Varying a minibinder against a DUF2383 protein

A tryptophan sits on a helix of the target, a DUF2383 domain-containing protein from Bacillota, with methionines and lysines close by. Facing it is a helical minibinder of 64 residues. Every structure and every judgment of binding here comes from computation, with no experiment behind it.

Target sequence: MAHTDTVELLRECDAGTKMAVASIAEVLDKVHDAKLKNLLTESKEQHEKLGNAAHSQLKTLGSNEKDPSRIAKSMSWMKTNWKLGMNDTDGTVADLMTDGCNMGVKSLNKYLNQYGGADNTAKGICKELIFAEDHLRMDLREYL

Starting binder: SRVAELKREARRLWSAIVDELGADDENVQYLGPTVVEVLQKVNDVRFLEGYVSDLRSLLALARQ

Predicted structure:
Amino acid sequence: MAHTDTVELLRECDAGTKMAVASIAEVLDKVHDAKLKNLLTESKEQHEKLGNAAHSQLKTLGSNEKDPSRIAKSMSWMKTNWKLGMNDTDGTVADLMTDGCNMGVKSLNKYLNQYGGADNTAKGICKELIFAEDHLRMDLREYL
Amino acid sequence: SRVAELKREARRLWSAIVDELGADDENVQYLGPTVVEVLQKVNDVRFLEGYVSDLRSLLALARQ
């Protein structure tokens, strides 16, 4: 149903932006290269803006936001803690963030297909988020 | 040895998590290679005890 699809797509976009912001925040103070730190900061800000847009649409529709799953947050922490503990380099940060971008792009495209009845505003937010994840992944390549 | 016991328990817990969530689960795919790497490379008892504890917490979440 179009209303249900719109709400569910926005909830997944909101959860995805929260997860991305948290993941970047976990590593940001460990980044050595100034250019890499700047691009992660810019990506974090872009995810915050997209999350705010999804949140505003959910409020208009009388719906609640969605937090990232506790399983996803826990597994992200376990992977990040291990990887940076082993090798505290910008290459490790880029590797972790690239994995997150790939997972995000896959998940968001699955939701876009699953909630195909969503309105154009919700689909637009989701597509901008997919683009933001792809763009970050491309920028990370030189740090791998 | 204590290390071998902890590694066996970690493998059992991870297998149970995979059974609960499914091998195709995105989170399982995200963390799985890291679990393998930890169990290949780590022999520190304190680290492994913490890792087993984390895996137990994950299994509890997966069963909710």

The binder's second helix runs along target M75, K79 and the tryptophan, W82, while its third covers target I71 and M78. Each variant makes one swap in the best design so far and is compared with that design.

1. L58I, in the binder's third helix, ranks about level with the start. Leucine lies against target I71, S74, M75 and M78, whereas isoleucine keeps only S74 and M75. The lost contacts appear dispensable, and the swap is not kept.

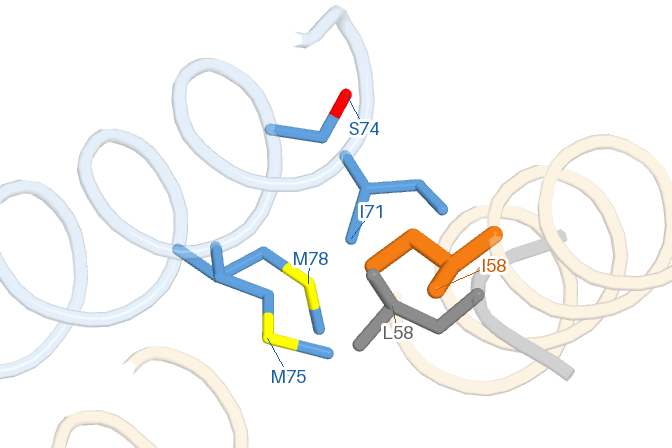
L58I beside target I71, S74, M75 and M78, with the old side chain in gray, the new one in orange and the target's residues in blue. Dashes in these pictures mark polar contacts in a single prediction; only those that persist from model to model count as bonds in the text.

2. E26A, in the second helix, is computed to be neutral. Glutamate forms a hydrogen bond with target S107 and a salt bridge with K110, while alanine only grazes M103 and S107. Such polar pairs may gain little over contact with water. E26 stays.

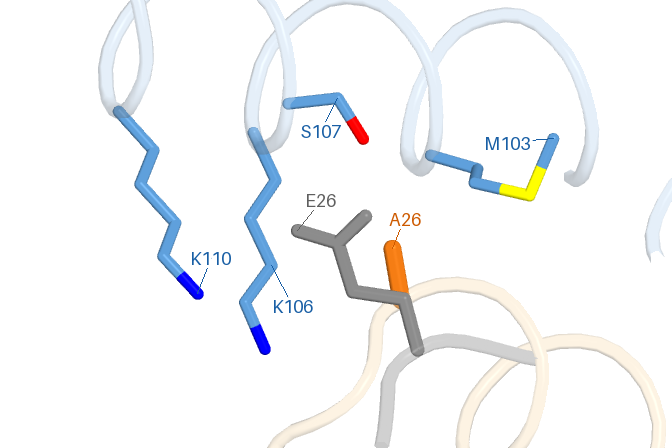
E26A with target M103, K106, S107 and K110.

3. L31R is computed to be strongly unfavorable. This second-helix leucine rests on target M75, M78 and K79, and with arginine the binder cannot be placed reliably. A likely cause is the cost of burying a positive charge among methionines and next to a lysine.

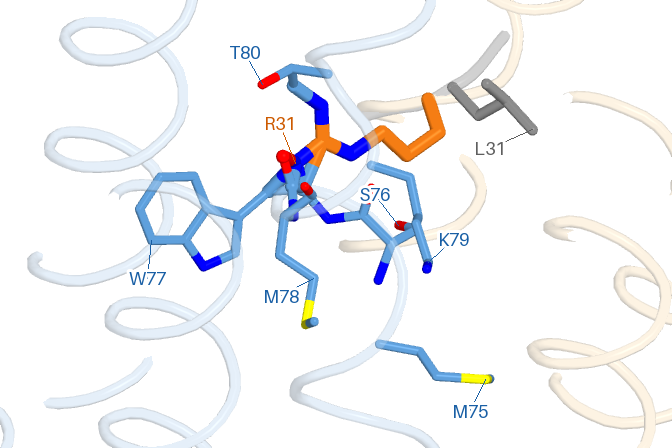
L31R with the target stretch from M75 to T80.

4. I17M, in the first helix, ranks lower. Both side chains merely brush target M75, so the contacts do not explain the drop.

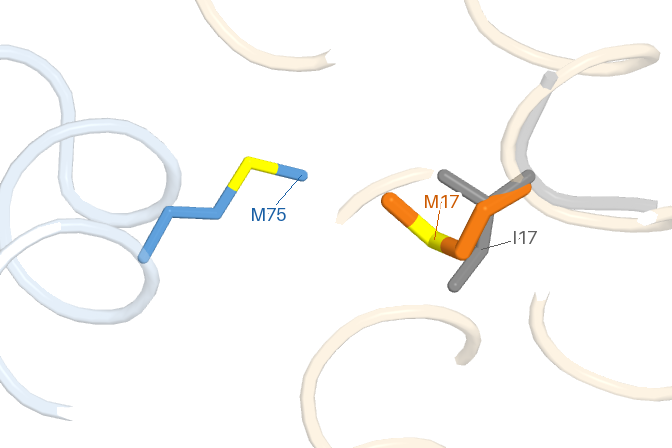
I17M near target M75.

5. With L58V, the ranking hardly moves. The shorter valine only skims target I71, S74, M75 and M78, all of which leucine presses against. Together with the isoleucine result, this suggests that position 58 tolerates a looser hydrophobic fit. Leucine remains.

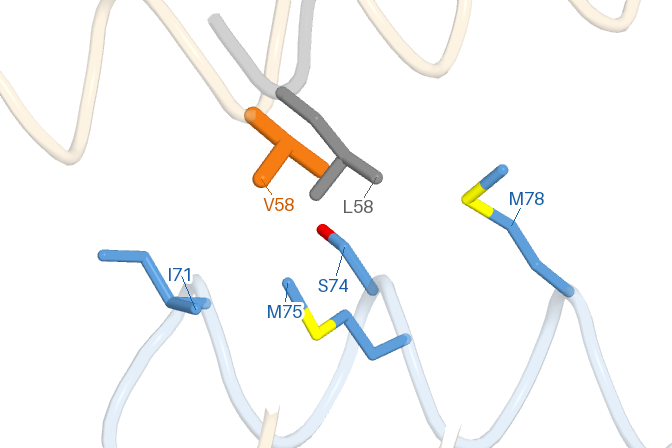
L58V with target I71, S74, M75 and M78.

6. L61W, near the end of the third helix, ranks far lower. Leucine sits against target R70 and I71, but the tryptophan variant yields no trustworthy model of the complex. The large, rigid ring may be too much for this spot.

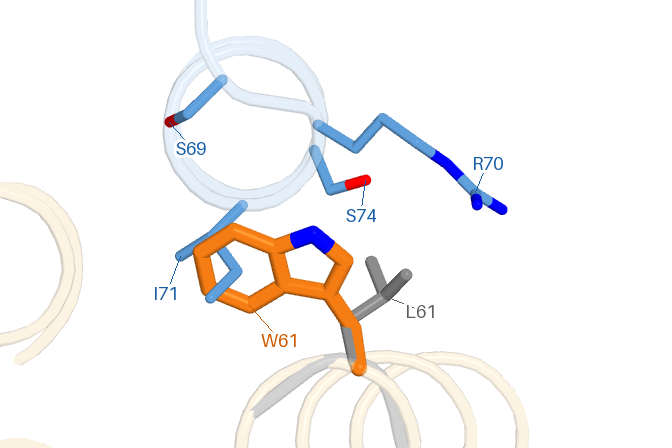
L61W overlaid on the earlier design's pose, with target S69, R70, I71 and S74.

7. L61Y is also computed to be very unfavorable. Tyrosine still meets target R70, but trades I71 for S74. Both aromatic results suggest that a compact aliphatic side chain fits against I71 better than a ring does.

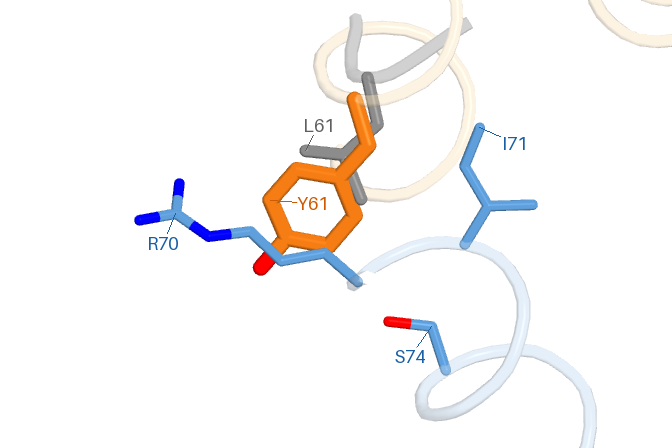
L61Y with target R70, I71 and S74.

8. Y51W, in the third helix, leaves the ranking essentially unchanged. Either ring lies on target M78, and the larger one finds no new partner. Tyrosine is retained.

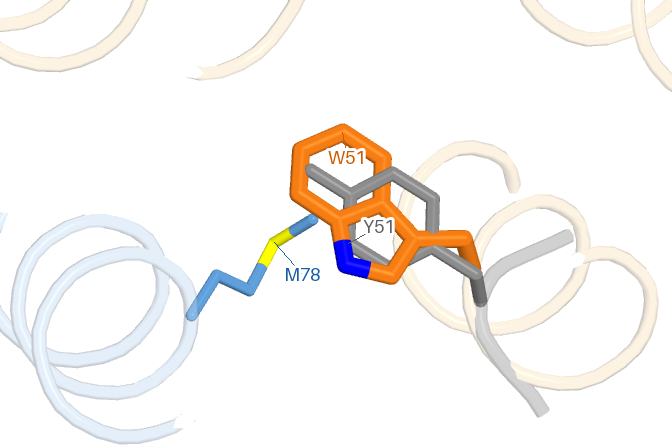
Y51W beside target M78.

9. The L31Q variant ranks lower than the start. Glutamine holds on to target M75 but loses leucine's contacts with M78 and K79. As with arginine, a polar group seems poorly suited to this methionine-rich surface, although the neutral amide costs less than the charge.

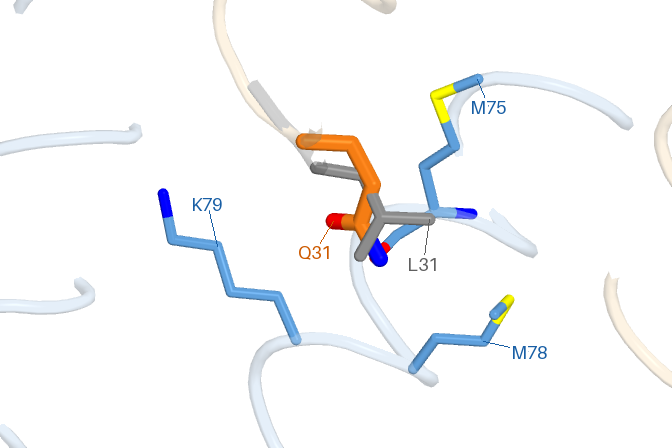
L31Q with target M75, M78 and K79.

10. T34Q, in the second helix, is computed to be highly unfavorable. Threonine nestles against target K79 and W82, while glutamine leaves the binder's position uncertain. The longer side chain may lack room where the helices meet.

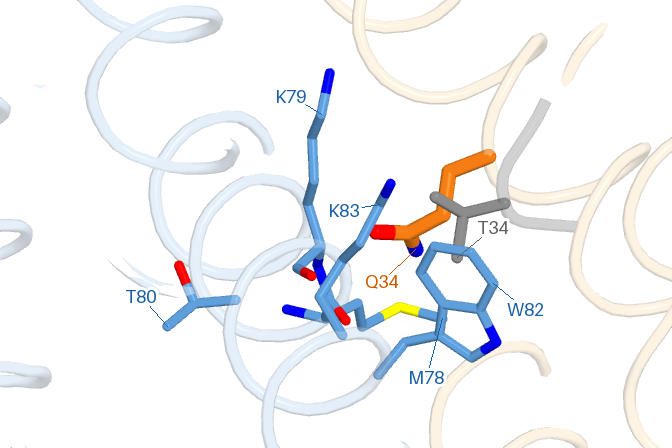
T34Q with target M78, K79, T80, W82 and K83.

11. E26G ranks on a par with the start, which remains the best design so far. Glycine gives up the bonds to target S107 and K110 and makes only glancing contact with M103. This supports the inference that those bonds contribute little.

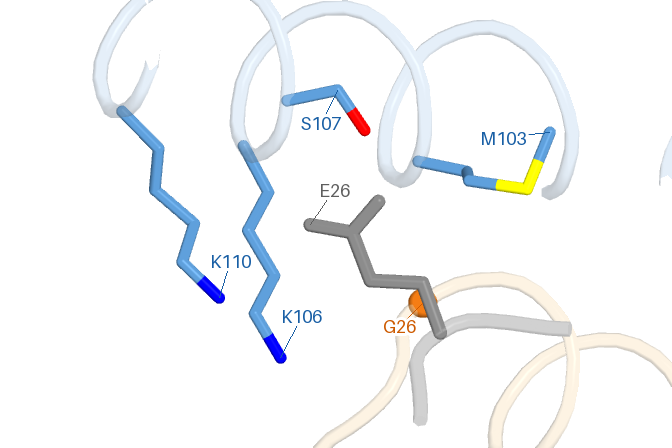
E26G with target M103, K106, S107 and K110.

12. Y30D, in the second helix, ranks higher and becomes the best design so far. Tyrosine spreads across target S76, K79, D99 and M103, with a backbone hydrogen bond to K79. Aspartate loses that bond and touches just K79 and M103, but forms a salt bridge with K79. The charge pair plausibly outweighs both the lost packing and the repulsion from nearby target D99.

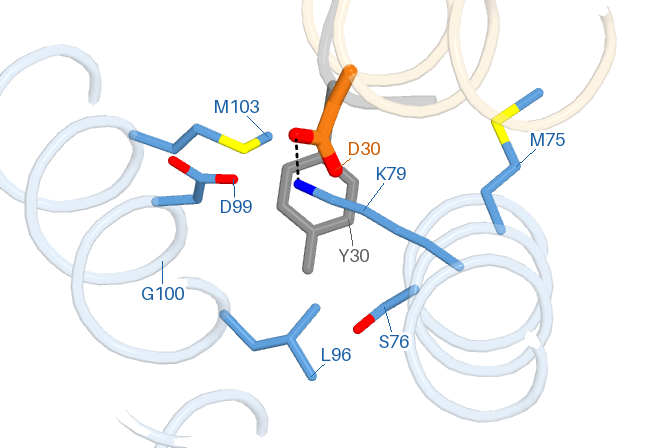
Y30D with target residues including S76, K79, D99 and M103.

13. N27T, made in the second helix of the Y30D design, is computed to be neutral. Asparagine contacts target A72 and M75, and threonine reaches only A72. Binder W14 also loses touch with M75. Neither loss seems to matter much, and N27 stays.

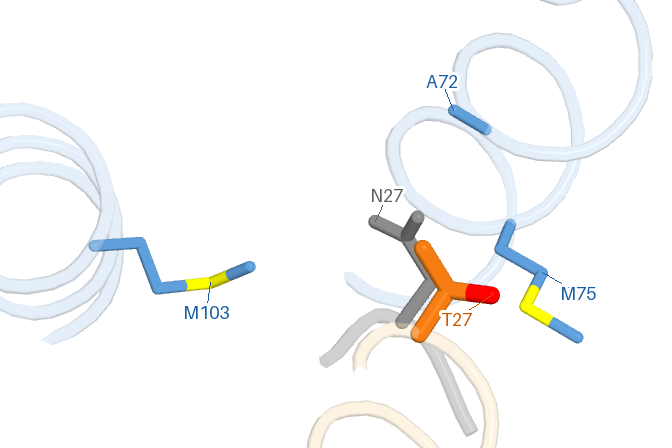
N27T with target A72, M75 and M103.

14. L55A, in the third helix, makes little difference to the ranking. Leucine leans on target M78, which alanine scarcely reaches. Other binder side chains may cover that methionine well enough. The swap is not carried forward.

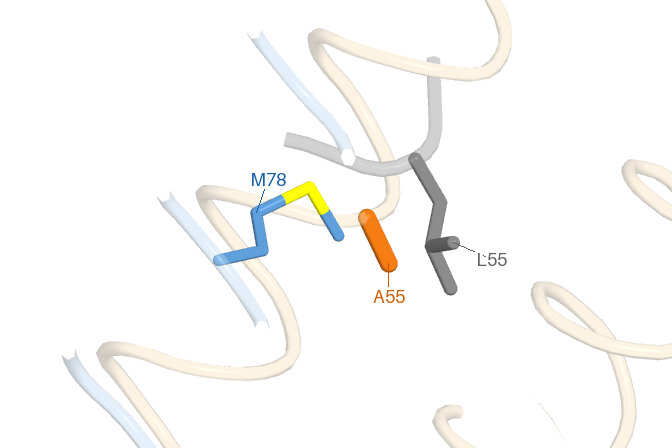
L55A beside target M78.

15. Y51M is computed to be favorable, and joins Y30D in the best design so far. Tyrosine lies on target M78, whereas methionine settles against W82. Elsewhere, binder K41 gains contact with target M86, and binder D54 with target W77. A flexible, nonpolar chain may let the helices seat in a way that neither the tyrosine nor the tryptophan ring allows.

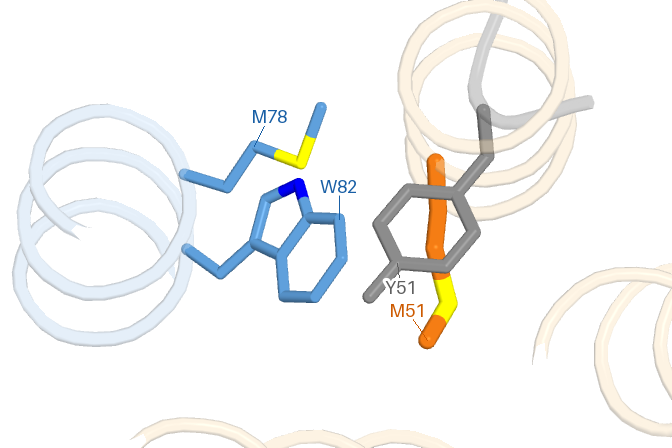
Y51M with target M78 and W82.

16. E26F ranks lower than the design carrying Y30D and Y51M. Here glutamate touches target M103 and hydrogen bonds to S107, while phenylalanine lies against K106 and S107. Since alanine and glycine lost the hydrogen bond harmlessly in the starting design, the likelier problem is a bulky hydrophobic ring among polar neighbors.

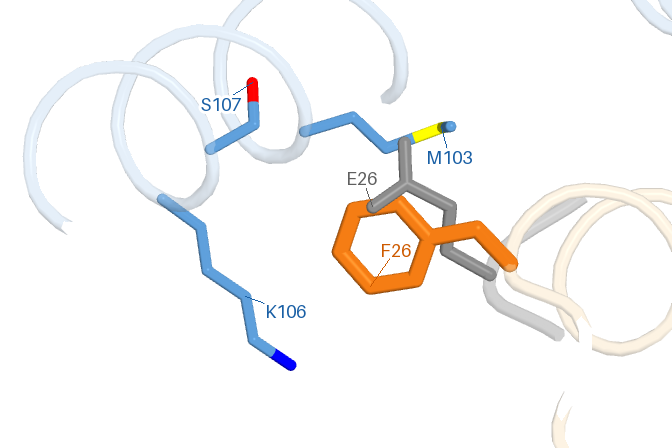
E26F with target M103, K106 and S107.

17. For E26Q, the computed effect is negligible. Glutamine reproduces both the contact with target M103 and the hydrogen bond to S107, so the negative charge appears unnecessary. Glutamate is kept.

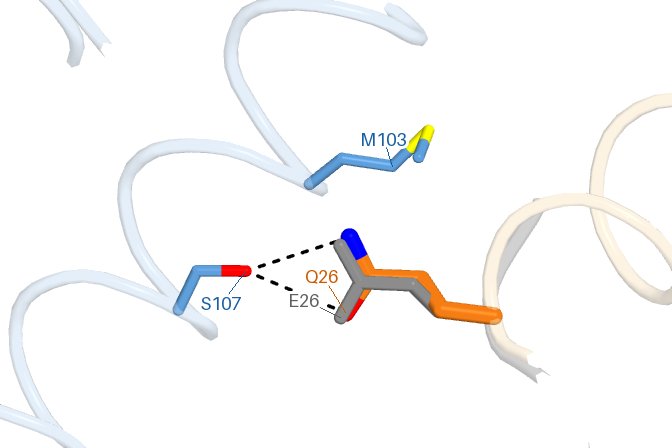
E26Q with target M103 and S107.

18. D30Y, a return to the original residue, ranks about the same as the best design so far. The salt bridge to target K79 gives way to tyrosine's broader packing on S76, K79, D99 and M103 and the backbone hydrogen bond to K79. Binder N27 gains target I71 and binder T34 hydrogen bonds to K79, while binder L21 loses I71 and M75. Aspartate stays, but its earlier advantage is not apparent with M51 present, so the two swaps may not simply add up.

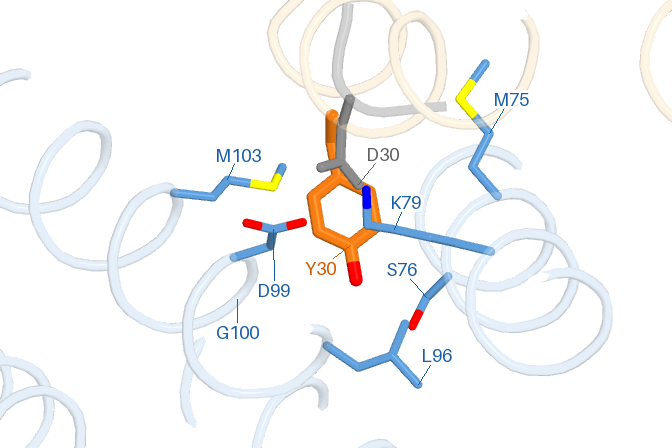
D30Y with target residues including S76, K79, D99 and M103.

The best design overall carries Y30D and Y51M. It ranks far higher than the start, and its interface is predicted with confidence.

Final binder: SRVAELKREARRLWSAIVDELGADDENVQDLGPTVVEVLQKVNDVRFLEGMVSDLRSLLALARQ

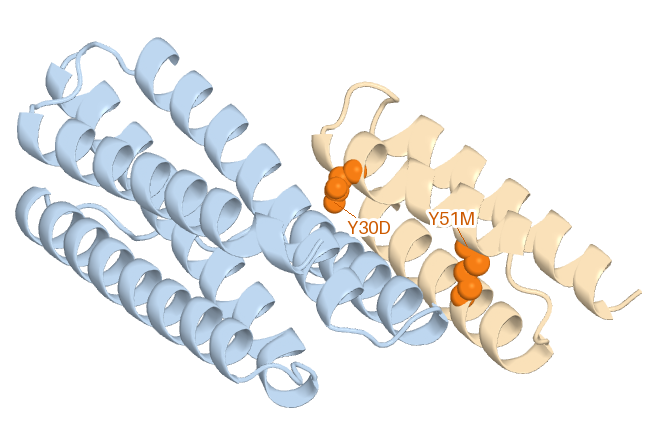
The final complex, with the target in pale blue, the binder in pale orange and the side chains that differ from the start as orange spheres.

For this target, the predictions favor nonpolar cover along the helical face from I71 to M86. The most sensitive binder positions tested are 31, with leucine on target M75, M78, K79 and W82; 34, with a compact threonine against K79, W82 and K83; and 61, with leucine on R70 and I71. At 51, flexible methionine against target W82 is preferred to an aromatic ring. Binder V35, V38, F47 and D54 also meet W82, and binder E37 pairs with target K83, but no variant tests them.

At binder position 30, aspartate paired with target K79 is favored, though tyrosine does about as well alongside M51. Positions 27, 55 and 58 tolerate the alternatives tried, and 26 accepts small or polar residues. The predictions argue against charged or polar side chains at 31, a longer one such as glutamine at 34, aromatic rings at 61, phenylalanine at 26 and methionine at 17.